# Nanobody design against a Microbulbifer TfoX/Sxy protein

The target was a TfoX/Sxy family protein from Microbulbifer. The site was a mostly helical surface of charged and polar side chains interspersed with leucines, bordered by a loop carrying glutamine, valine and proline.

Target sequence: MSSEEELLSRVRKAFSQVPNVTERRMFGSMGFLVNGNLCIGCRPERIMCRIDPELHDKAIAQNGCRTVVMRGHEYRGWVYVDADSVRTQHSLKRWIDQALSYVESLPPKER

Starting nanobody (VHH): DVQLQASGGGSVQAGGSLRLSCVASQNPSDFHSLGWYRQVPGSQRERVALIMYDITYYAGSVEGRFTISRDNAKNSIYLQMNNLKPEDSAVYYCRANRYGEYWGQGTQVTVSS

Co-folded model of the target and the binder:
């Protein structure tokens, strides 16, 4: 059995006590929005985390974490974390908590 | 509801040191992140130091001079400030984040030349 179903379920569990979370399907991903701001994008093979851009370099120095690149453009403050790097709920929660710390400081968006 | 009480500010001459404390109403290990911010009247709050699990961050203007730490047994977060400069004068606020932001009341630091 693939760990992909397990990963989405584990991400949902990590958000279960977070207020003002909505889920939104996004091109094969499940997006977790906090106060209308995208926080986590989940696919079977990895999560995408929105983190403080000033912490980006420290984040990508960690094994299994890399910059999001779309159409040749690097997106500072956005990282992919491989599913293999978050096999425990503790390691997954560390990444989700980094994203929450940043996203919870952002102005709410319209839902 | 989380309460944060910052203290340890005061007046010091340039080159001096101060240690700020922030007492939380619960164990600091319960938070995703803990930090110190500062604000000069008329300006936005500036992040000075941040700790998330075993990762720390410092603003470039204070790196090498300031150290953030915590003591979970005392529900406390600290900012050790060495080699203080007049530019460091501000009200310092502690911040904790877990399913929301919580701020201390602030403590004034004044550095005279």
């Amino acid at each position: 059995m693939s760990s992909e179903e397990e990963l989405l379920s584990r991400v949902r569990k990590a958000f279960s006590q977070v207020p003002n979370v909505t889920e939104r399907r996004m091109f094969g991903s499940m997006g977790f929005l906090v106060n209308g701001n995208l926080c986590i994008g989940c696919r079977p093979e990895r999560i995408m985390c929105r983190i403080d851009p000033e912490l980006h370099d420290k984040a990508i120095a960690q094994n299994g974490c890399r910059t999001v690149v779309m159409r040749g453009h690097e997106y500072r403050g956005w990282v992919y974390v491989d599913a293999d790097s978050v096999r425990t709920q503790h390691s997954l929660k560390r990444w989700i908590d980094q994203a929450l710390s940043y996203v919870e400081s952002l102005p709410p968006k319209e839902r | 509801d989380v309460q944060l009480q910052a203290s340890g500010g005061g007046s010091v001459q340039a080159g001096g040191s101060l240690r700020l404390s922030c007492v939380a109403s619960q164990n600091p290990s319960d938070f995703h992140s803990l930090g110190w911010y500062r604000q000069v009247p008329g300006s936005q709050r500036e992040r000075v130091a941040l700790i998330m699990y075993d990762i720390t961050y410092y603003a470039g203007s204070v790196e090498g001079r300031f150290t953030i730490s915590r003591d979970n047994a005392k529900n406390s977060i600290y900012l050790q400030m060495n080699n203080l400069k007049p530019e460091d004068s501000a009200v310092y606020y502690c911040r904790a984040n877990r399913y929301g932001e919580y701020w201390g009341q602030g403590t004034q630091v004044t550095v005279s030349s």

All structures and binding outcomes here are predictions, with no affinity measurements behind them. Numbering runs sequentially along each chain rather than by an antibody scheme, and residues belong to the binder unless marked as the target's. Each candidate was made from, and compared with, the best design so far.

## Candidate 1

Tyrosine went in place of His32 in CDR1, and isoleucine in place of Asn97 in CDR3. The starting design had no reliable docked structure, so the old contacts were unknown. Predicted affinity increased, and both swaps were kept. Tyr32 lay against target Asp97, Leu100, Ser101 and Glu104, and Ile97 against target Ser101 and Glu104. Together they probably supplied a less polar surface suited to covering this helix.

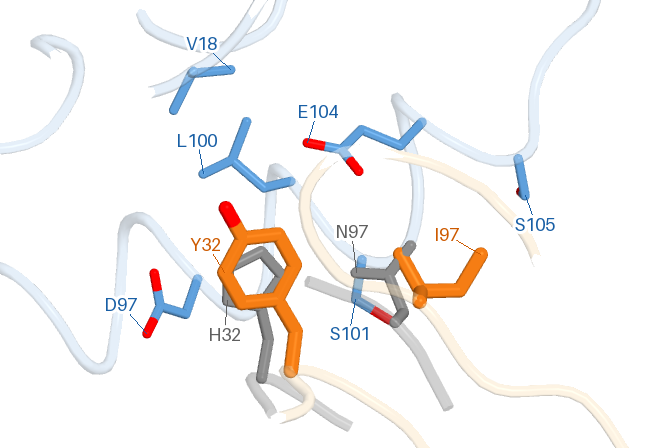
Tyrosine in place of His32 and isoleucine in place of Asn97 near target Ser101 and Glu104, with old side chains gray, new ones orange and target residues blue. Here and below, any dashes link polar atoms that lie close in one sampled model; the text goes by what most predictions agree on, which may be fewer bonds.

## Candidate 2

Glutamine went in place of Glu101, a CDR3 residue that grazed target Ser105. The candidate was predicted to bind better and was carried forward. The contact stayed marginal, but shedding a negative charge may have helped near an acidic helix.

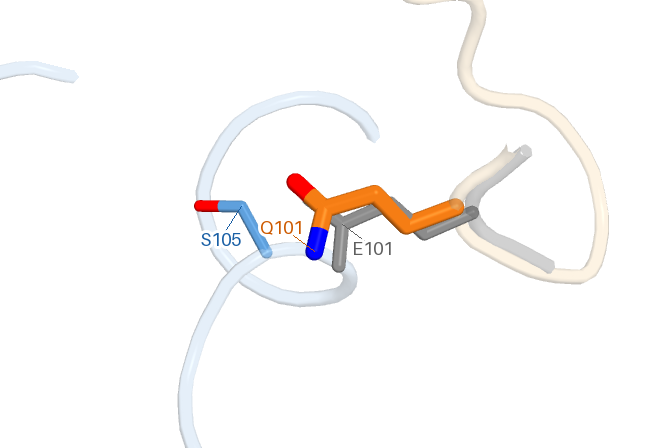
Glutamine in place of Glu101, beside target Ser105.

## Candidate 3

CDR1 received leucine in place of Pro28, which had no lasting target contact. Predicted affinity decreased, so proline stayed. Leucine made no lasting contact either, and Ile97 lost its packing against target Glu104. Proline may have helped shape the loop.

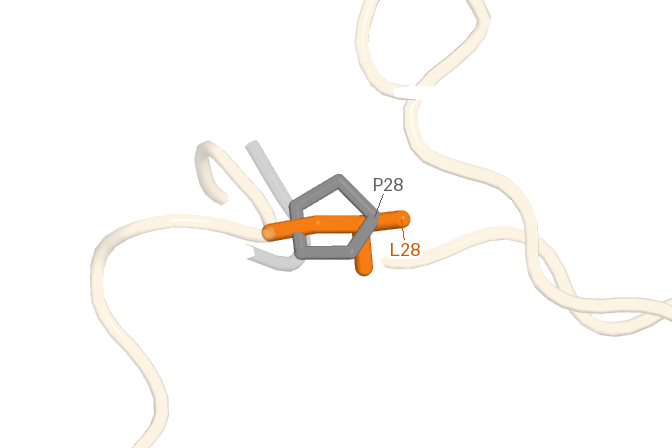
Leucine in place of Pro28, with no target residue close enough to draw.

## Candidate 4

Phenylalanine went in place of both Leu34 in CDR1 and Tyr99 in CDR3. Leu34 had no persistent target contact, while Tyr99 rested on target Gln17, Val18 and Pro19 and hydrogen-bonded through its backbone to target Glu104. Predicted to bind more tightly, this became the best design so far.

Phe99 preserved those contacts, and Gln101 gained a hydrogen bond to the backbone of target Ser105, although Ile97 slipped off target Glu104. Phenylalanine may better suit the largely nonpolar loop patch, but either swap could have been responsible.

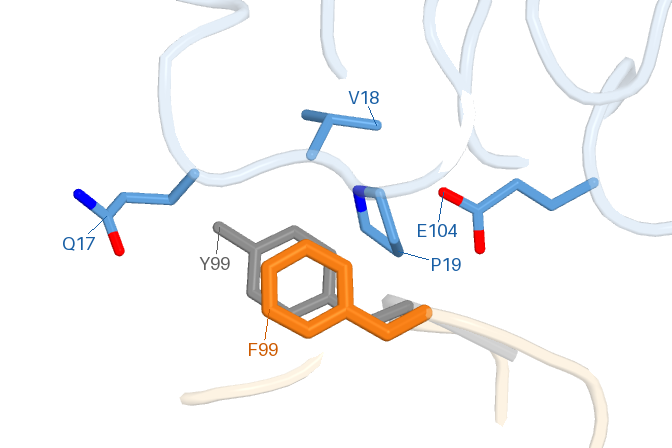
Phenylalanine in place of Tyr99, with target Gln17, Val18, Pro19 and Glu104.

## Candidate 5

CDR2 took threonine in place of Tyr53 and histidine in place of Tyr57. Tyr53 had touched target Arg94 and Asp97, hydrogen-bonding to the latter; Tyr57 had touched target Glu54 and Leu55, hydrogen-bonding to the former. Predicted affinity increased, and both swaps were retained.

His57 reproduced its predecessor's contacts, Thr53 made no stable ones, and Ile97 regained target Glu104. Smaller side chains perhaps let the binder settle more comfortably.

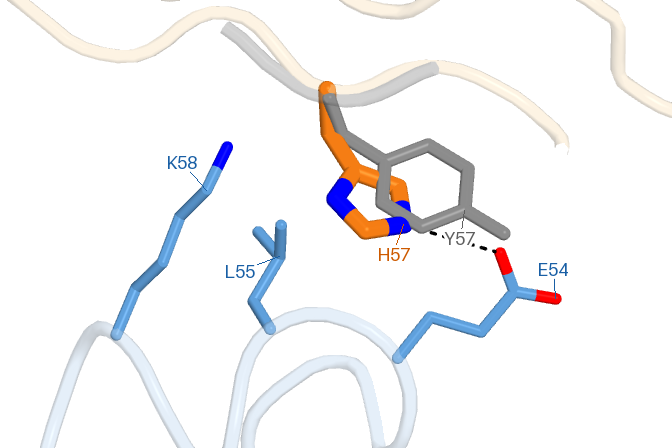
Histidine in place of Tyr57, near target Glu54, Leu55 and Lys58.

## Candidate 6

CDR3 received serine in place of Arg98 and leucine in place of Gly100. Arg98 had only brushed target Glu104, to which the Gly100 backbone hydrogen-bonded. The candidate was predicted to bind far more weakly and was dropped. No reliable complex emerged. Losing a positive charge near the glutamate or altering the loop's shape might explain this.

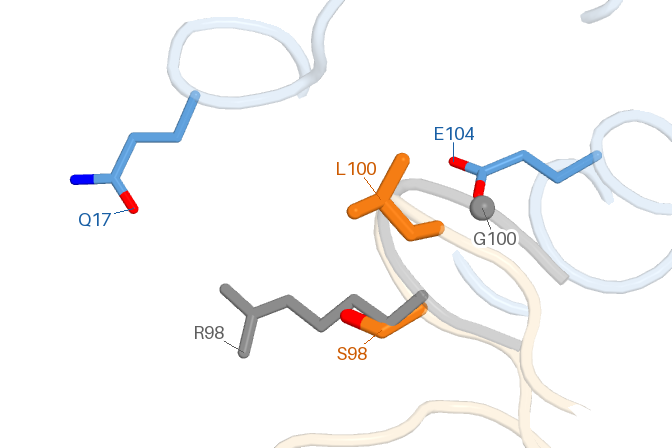
Serine in place of Arg98 and leucine in place of Gly100, overlaid on the earlier pose near target Gln17 and Glu104.

## Candidate 7

Serine went in place of both Tyr32 and Ile97, which between them covered target Asp97, Leu100, Ser101, Glu104 and Ser105. Predicted affinity decreased sharply, and neither swap was kept. The binder's placement became uncertain, probably because two small polar residues could not cover the helix.

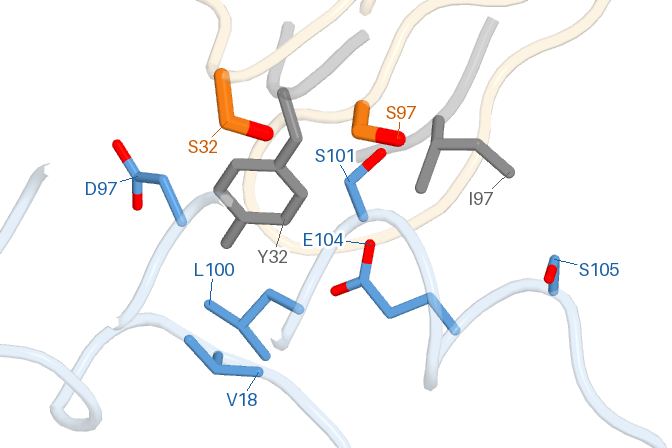
Serine in place of Tyr32 and Ile97, near target Leu100, Ser101 and Glu104.

## Candidate 8

This candidate had leucine in place of His57, which contacted target Glu54 and Leu55, and glycine in place of Phe99, which covered the target loop. It was predicted to bind worse and was set aside. Leu57 kept the packing but lost the hydrogen bond to target Glu54, while Gly99 kept only the backbone bond to target Glu104. Either loss could have mattered.

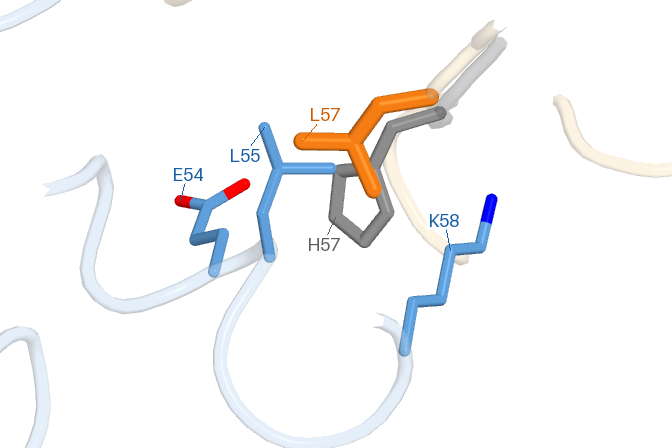
Leucine in place of His57, near target Glu54, Leu55 and Lys58.

## Candidate 9

Arginine went in place of the helix-covering Tyr32, and tyrosine in place of Gly100, whose backbone bonded to target Glu104. Predicted affinity was essentially unchanged, and the best design so far stood.

Arg32 formed salt bridges with target Asp97 and Glu104 but approached the positive target Lys93. Tyr100 hydrogen-bonded to target Asn20, Met52 reached target Ser101, and His57 switched its hydrogen bond from target Glu54 to target Lys58. Ile97 lost target Glu104, and Phe99 lost target Gln17. Gains and losses apparently cancelled.

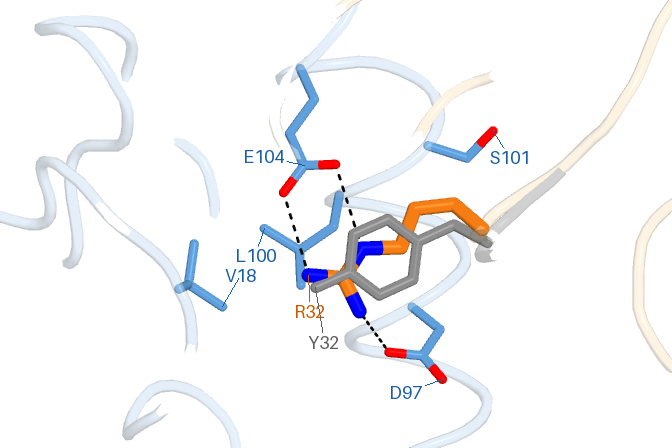
Arginine in place of Tyr32, near target Asp97, Leu100, Ser101 and Glu104.

## Candidate 10

Aspartate went in place of Ser33, a CDR1 residue hydrogen-bonded to target Ser101, and asparagine in place of Ile97, which lay against target Ser101, Glu104 and Ser105. The pair was predicted to bind much worse and was discarded. Asp33 still bonded to target Ser101 and also packed against it, while Asn97 traded isoleucine's packing for a hydrogen bond to that serine's backbone. Lost nonpolar contact and added negative charge were both plausible causes.

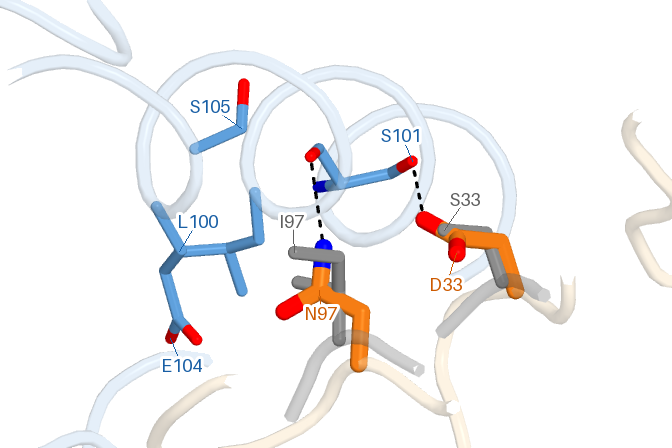
Aspartate in place of Ser33 and asparagine in place of Ile97, near target Ser101, Glu104 and Ser105.

## Candidate 11

Glutamine in place of Arg98 and arginine in place of Gly100 again changed two neighbours of target Glu104. Predicted affinity decreased steeply, and the swaps were dropped. The binder could not be placed reliably. Net charge was preserved, so the charge's position or the loop's shape may have mattered more.

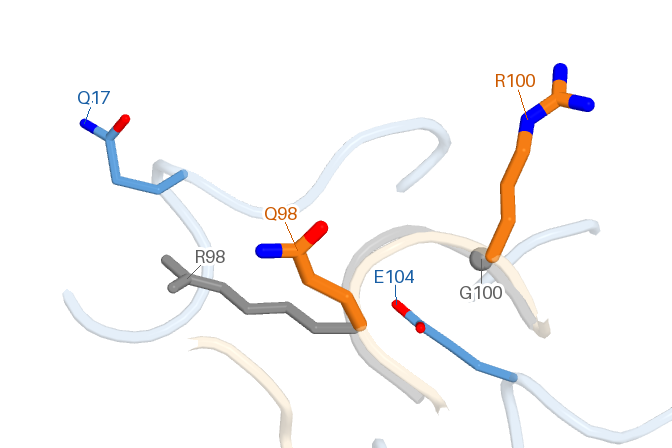
Glutamine in place of Arg98 and arginine in place of Gly100, near target Gln17 and Glu104.

## Candidate 12

Threonine went in place of Ser33, the partner of target Ser101, and tryptophan in place of Phe99 on the target loop. This candidate was predicted to bind far more weakly and was not kept. Thr33 held the hydrogen bond, but Trp99 missed target Val18 and Ile97 lost target Ser105. Extra bulk at either position may have disturbed the fit.

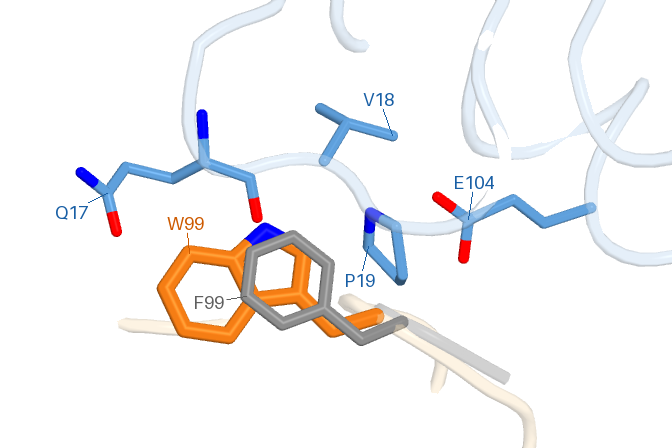
Tryptophan in place of Phe99, with target Gln17, Val18 and Pro19.

## Candidate 13

The swaps were phenylalanine in place of Tyr32, on the target helix, and glutamate in place of Phe99, on the target loop. Predicted affinity decreased greatly, and both were rejected. No dependable pose remained. Glutamate probably suited neither the nonpolar patch nor nearby target Glu104, though losing the tyrosine hydroxyl could also have contributed.

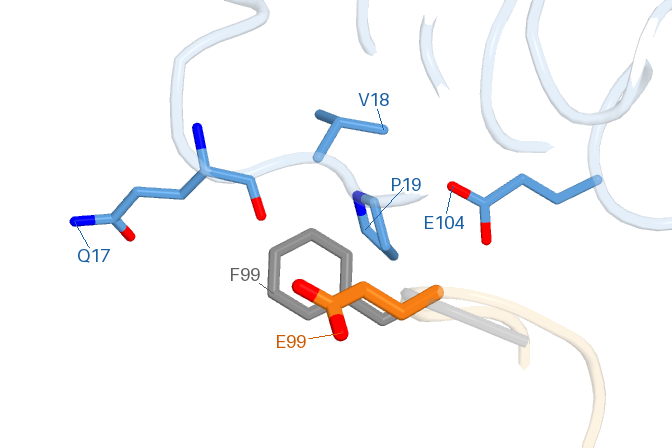
Glutamate in place of Phe99, overlaid on the earlier pose near target Val18, Pro19 and Glu104.

## Candidate 14

CDR1 took arginine in place of Tyr32 and proline in place of Ser33, both of which had touched target Ser101. The candidate was predicted to bind far worse and was abandoned. Its docking was unresolved. Proline lacks serine's hydroxyl and restricts the backbone, which may have compounded the loss of the aromatic ring.

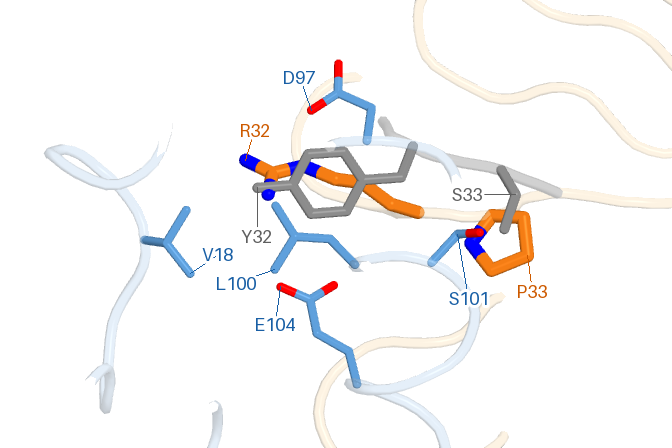
Arginine in place of Tyr32 and proline in place of Ser33, near target Asp97, Ser101 and Glu104.

## Candidate 15

The sole swap was arginine in place of Tyr32, which lay on target Asp97, Leu100, Ser101 and Glu104. Predicted affinity decreased, so tyrosine stayed. Arginine kept most of the packing and formed salt bridges to both acidic residues, but these apparently did not make up for the ring, perhaps because charged groups are costly to strip of water. By comparison, Tyr100 seems to have compensated in candidate 9.

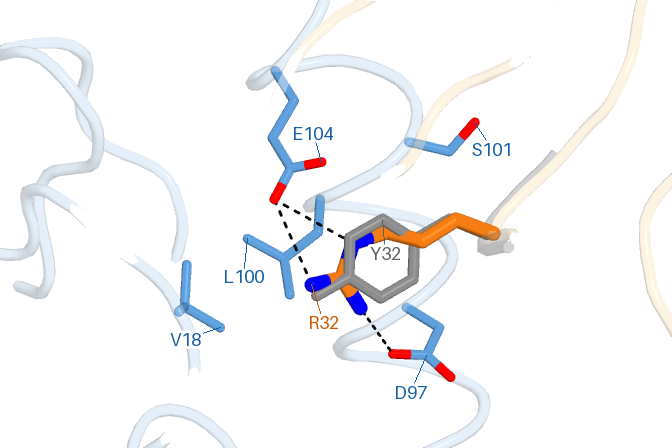
Arginine in place of Tyr32, with target Asp97, Leu100, Ser101 and Glu104.

## Candidate 16

Glycine went in place of Ser33, bonded to target Ser101, and histidine in place of Phe99, against the target loop. Predicted to bind much more weakly, the candidate was dropped. Gly33 had no stable contact, while His99 kept target Val18 and Pro19 and hydrogen-bonded to the backbone of target Gln17. Asp54 gained packing against target Arg94, but Ile97 lost target Glu104 and Ser105. A looser hold on the helix probably outweighed the gains.

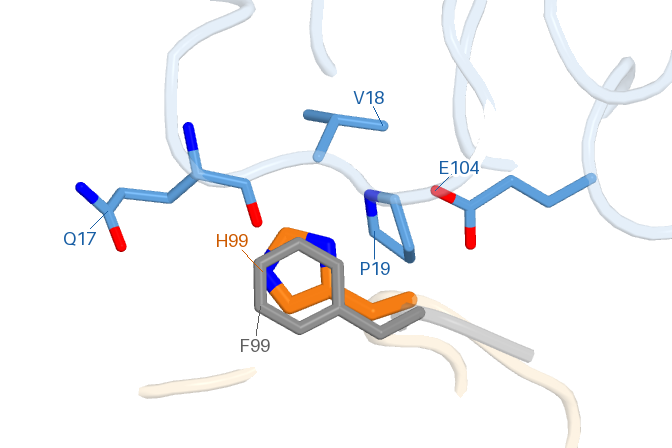
Histidine in place of Phe99, with target Gln17, Val18 and Pro19.

## Candidate 17

CDR2 received tyrosine in place of Leu50 and arginine in place of His57. Both old residues had touched target Leu55, and His57 also bonded to target Glu54. Predicted affinity decreased markedly, and neither swap was retained. There was no trustworthy pose to inspect, but the larger side chains may have crowded this patch.

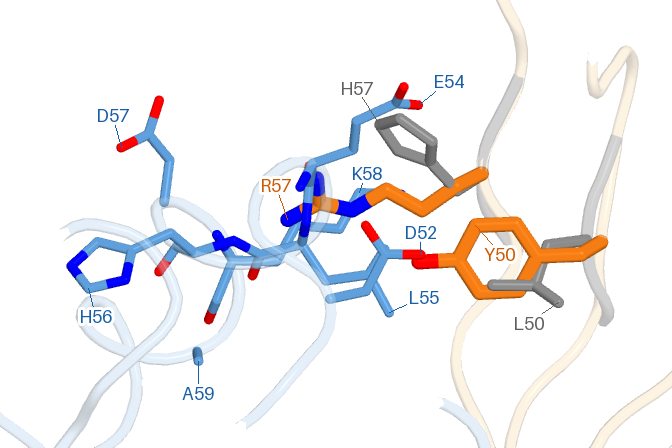
Tyrosine in place of Leu50 and arginine in place of His57, overlaid on the earlier pose near target Glu54, Leu55 and Lys58.

## The resulting design

Candidate 5 was the best overall and was predicted to bind far more tightly than the start. Its accumulated swaps gave it Tyr32, Phe34, Thr53, His57, Ile97, Phe99 and Gln101.

Final sequence: DVQLQASGGGSVQAGGSLRLSCVASQNPSDFYSFGWYRQVPGSQRERVALIMTDITHYAGSVEGRFTISRDNAKNSIYLQMNNLKPEDSAVYYCRAIRFGQYWGQGTQVTVSS

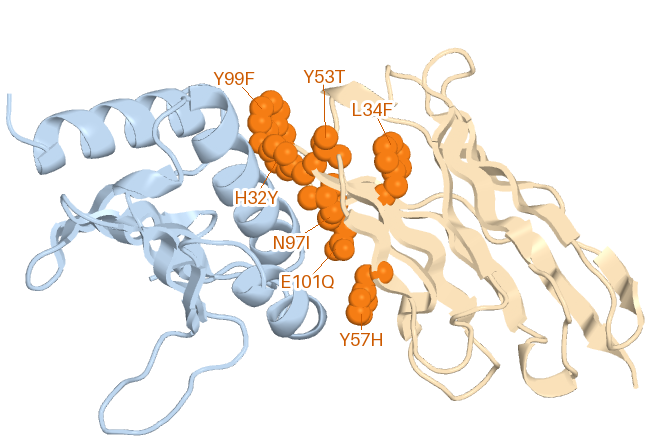
The final complex, with the target pale blue, the binder pale orange and side chains that differ from the start as orange spheres.

## What this target wants

The predictions favor covering the helix around target Ser101 with tyrosine at binder position 32 and a nonpolar isoleucine at 97, beside a small hydrogen-bonding serine at 33. They favor phenylalanine at 99 against target Val18 and Pro19, with the backbone of binder positions 99 and 100 bonding to target Glu104. Around target Leu55 they favor Leu50 and His57, the latter also bonding to target Glu54.

Other modelled contacts went untested: salt bridges from framework Arg47 to target Asp52 and Glu54 and from Asp54 to target Arg94, Met52 and Ile55 against target Gln98, and a Thr56 backbone bond to target Lys58.

The predictions discourage trading packing for polar contacts at 32 and 97, replacing Pro28, changing Arg98 and Gly100 together, or enlarging 50 and 57 together. Departures from Ser33 and Phe99 also look unfavorable, although that evidence came entirely from paired swaps.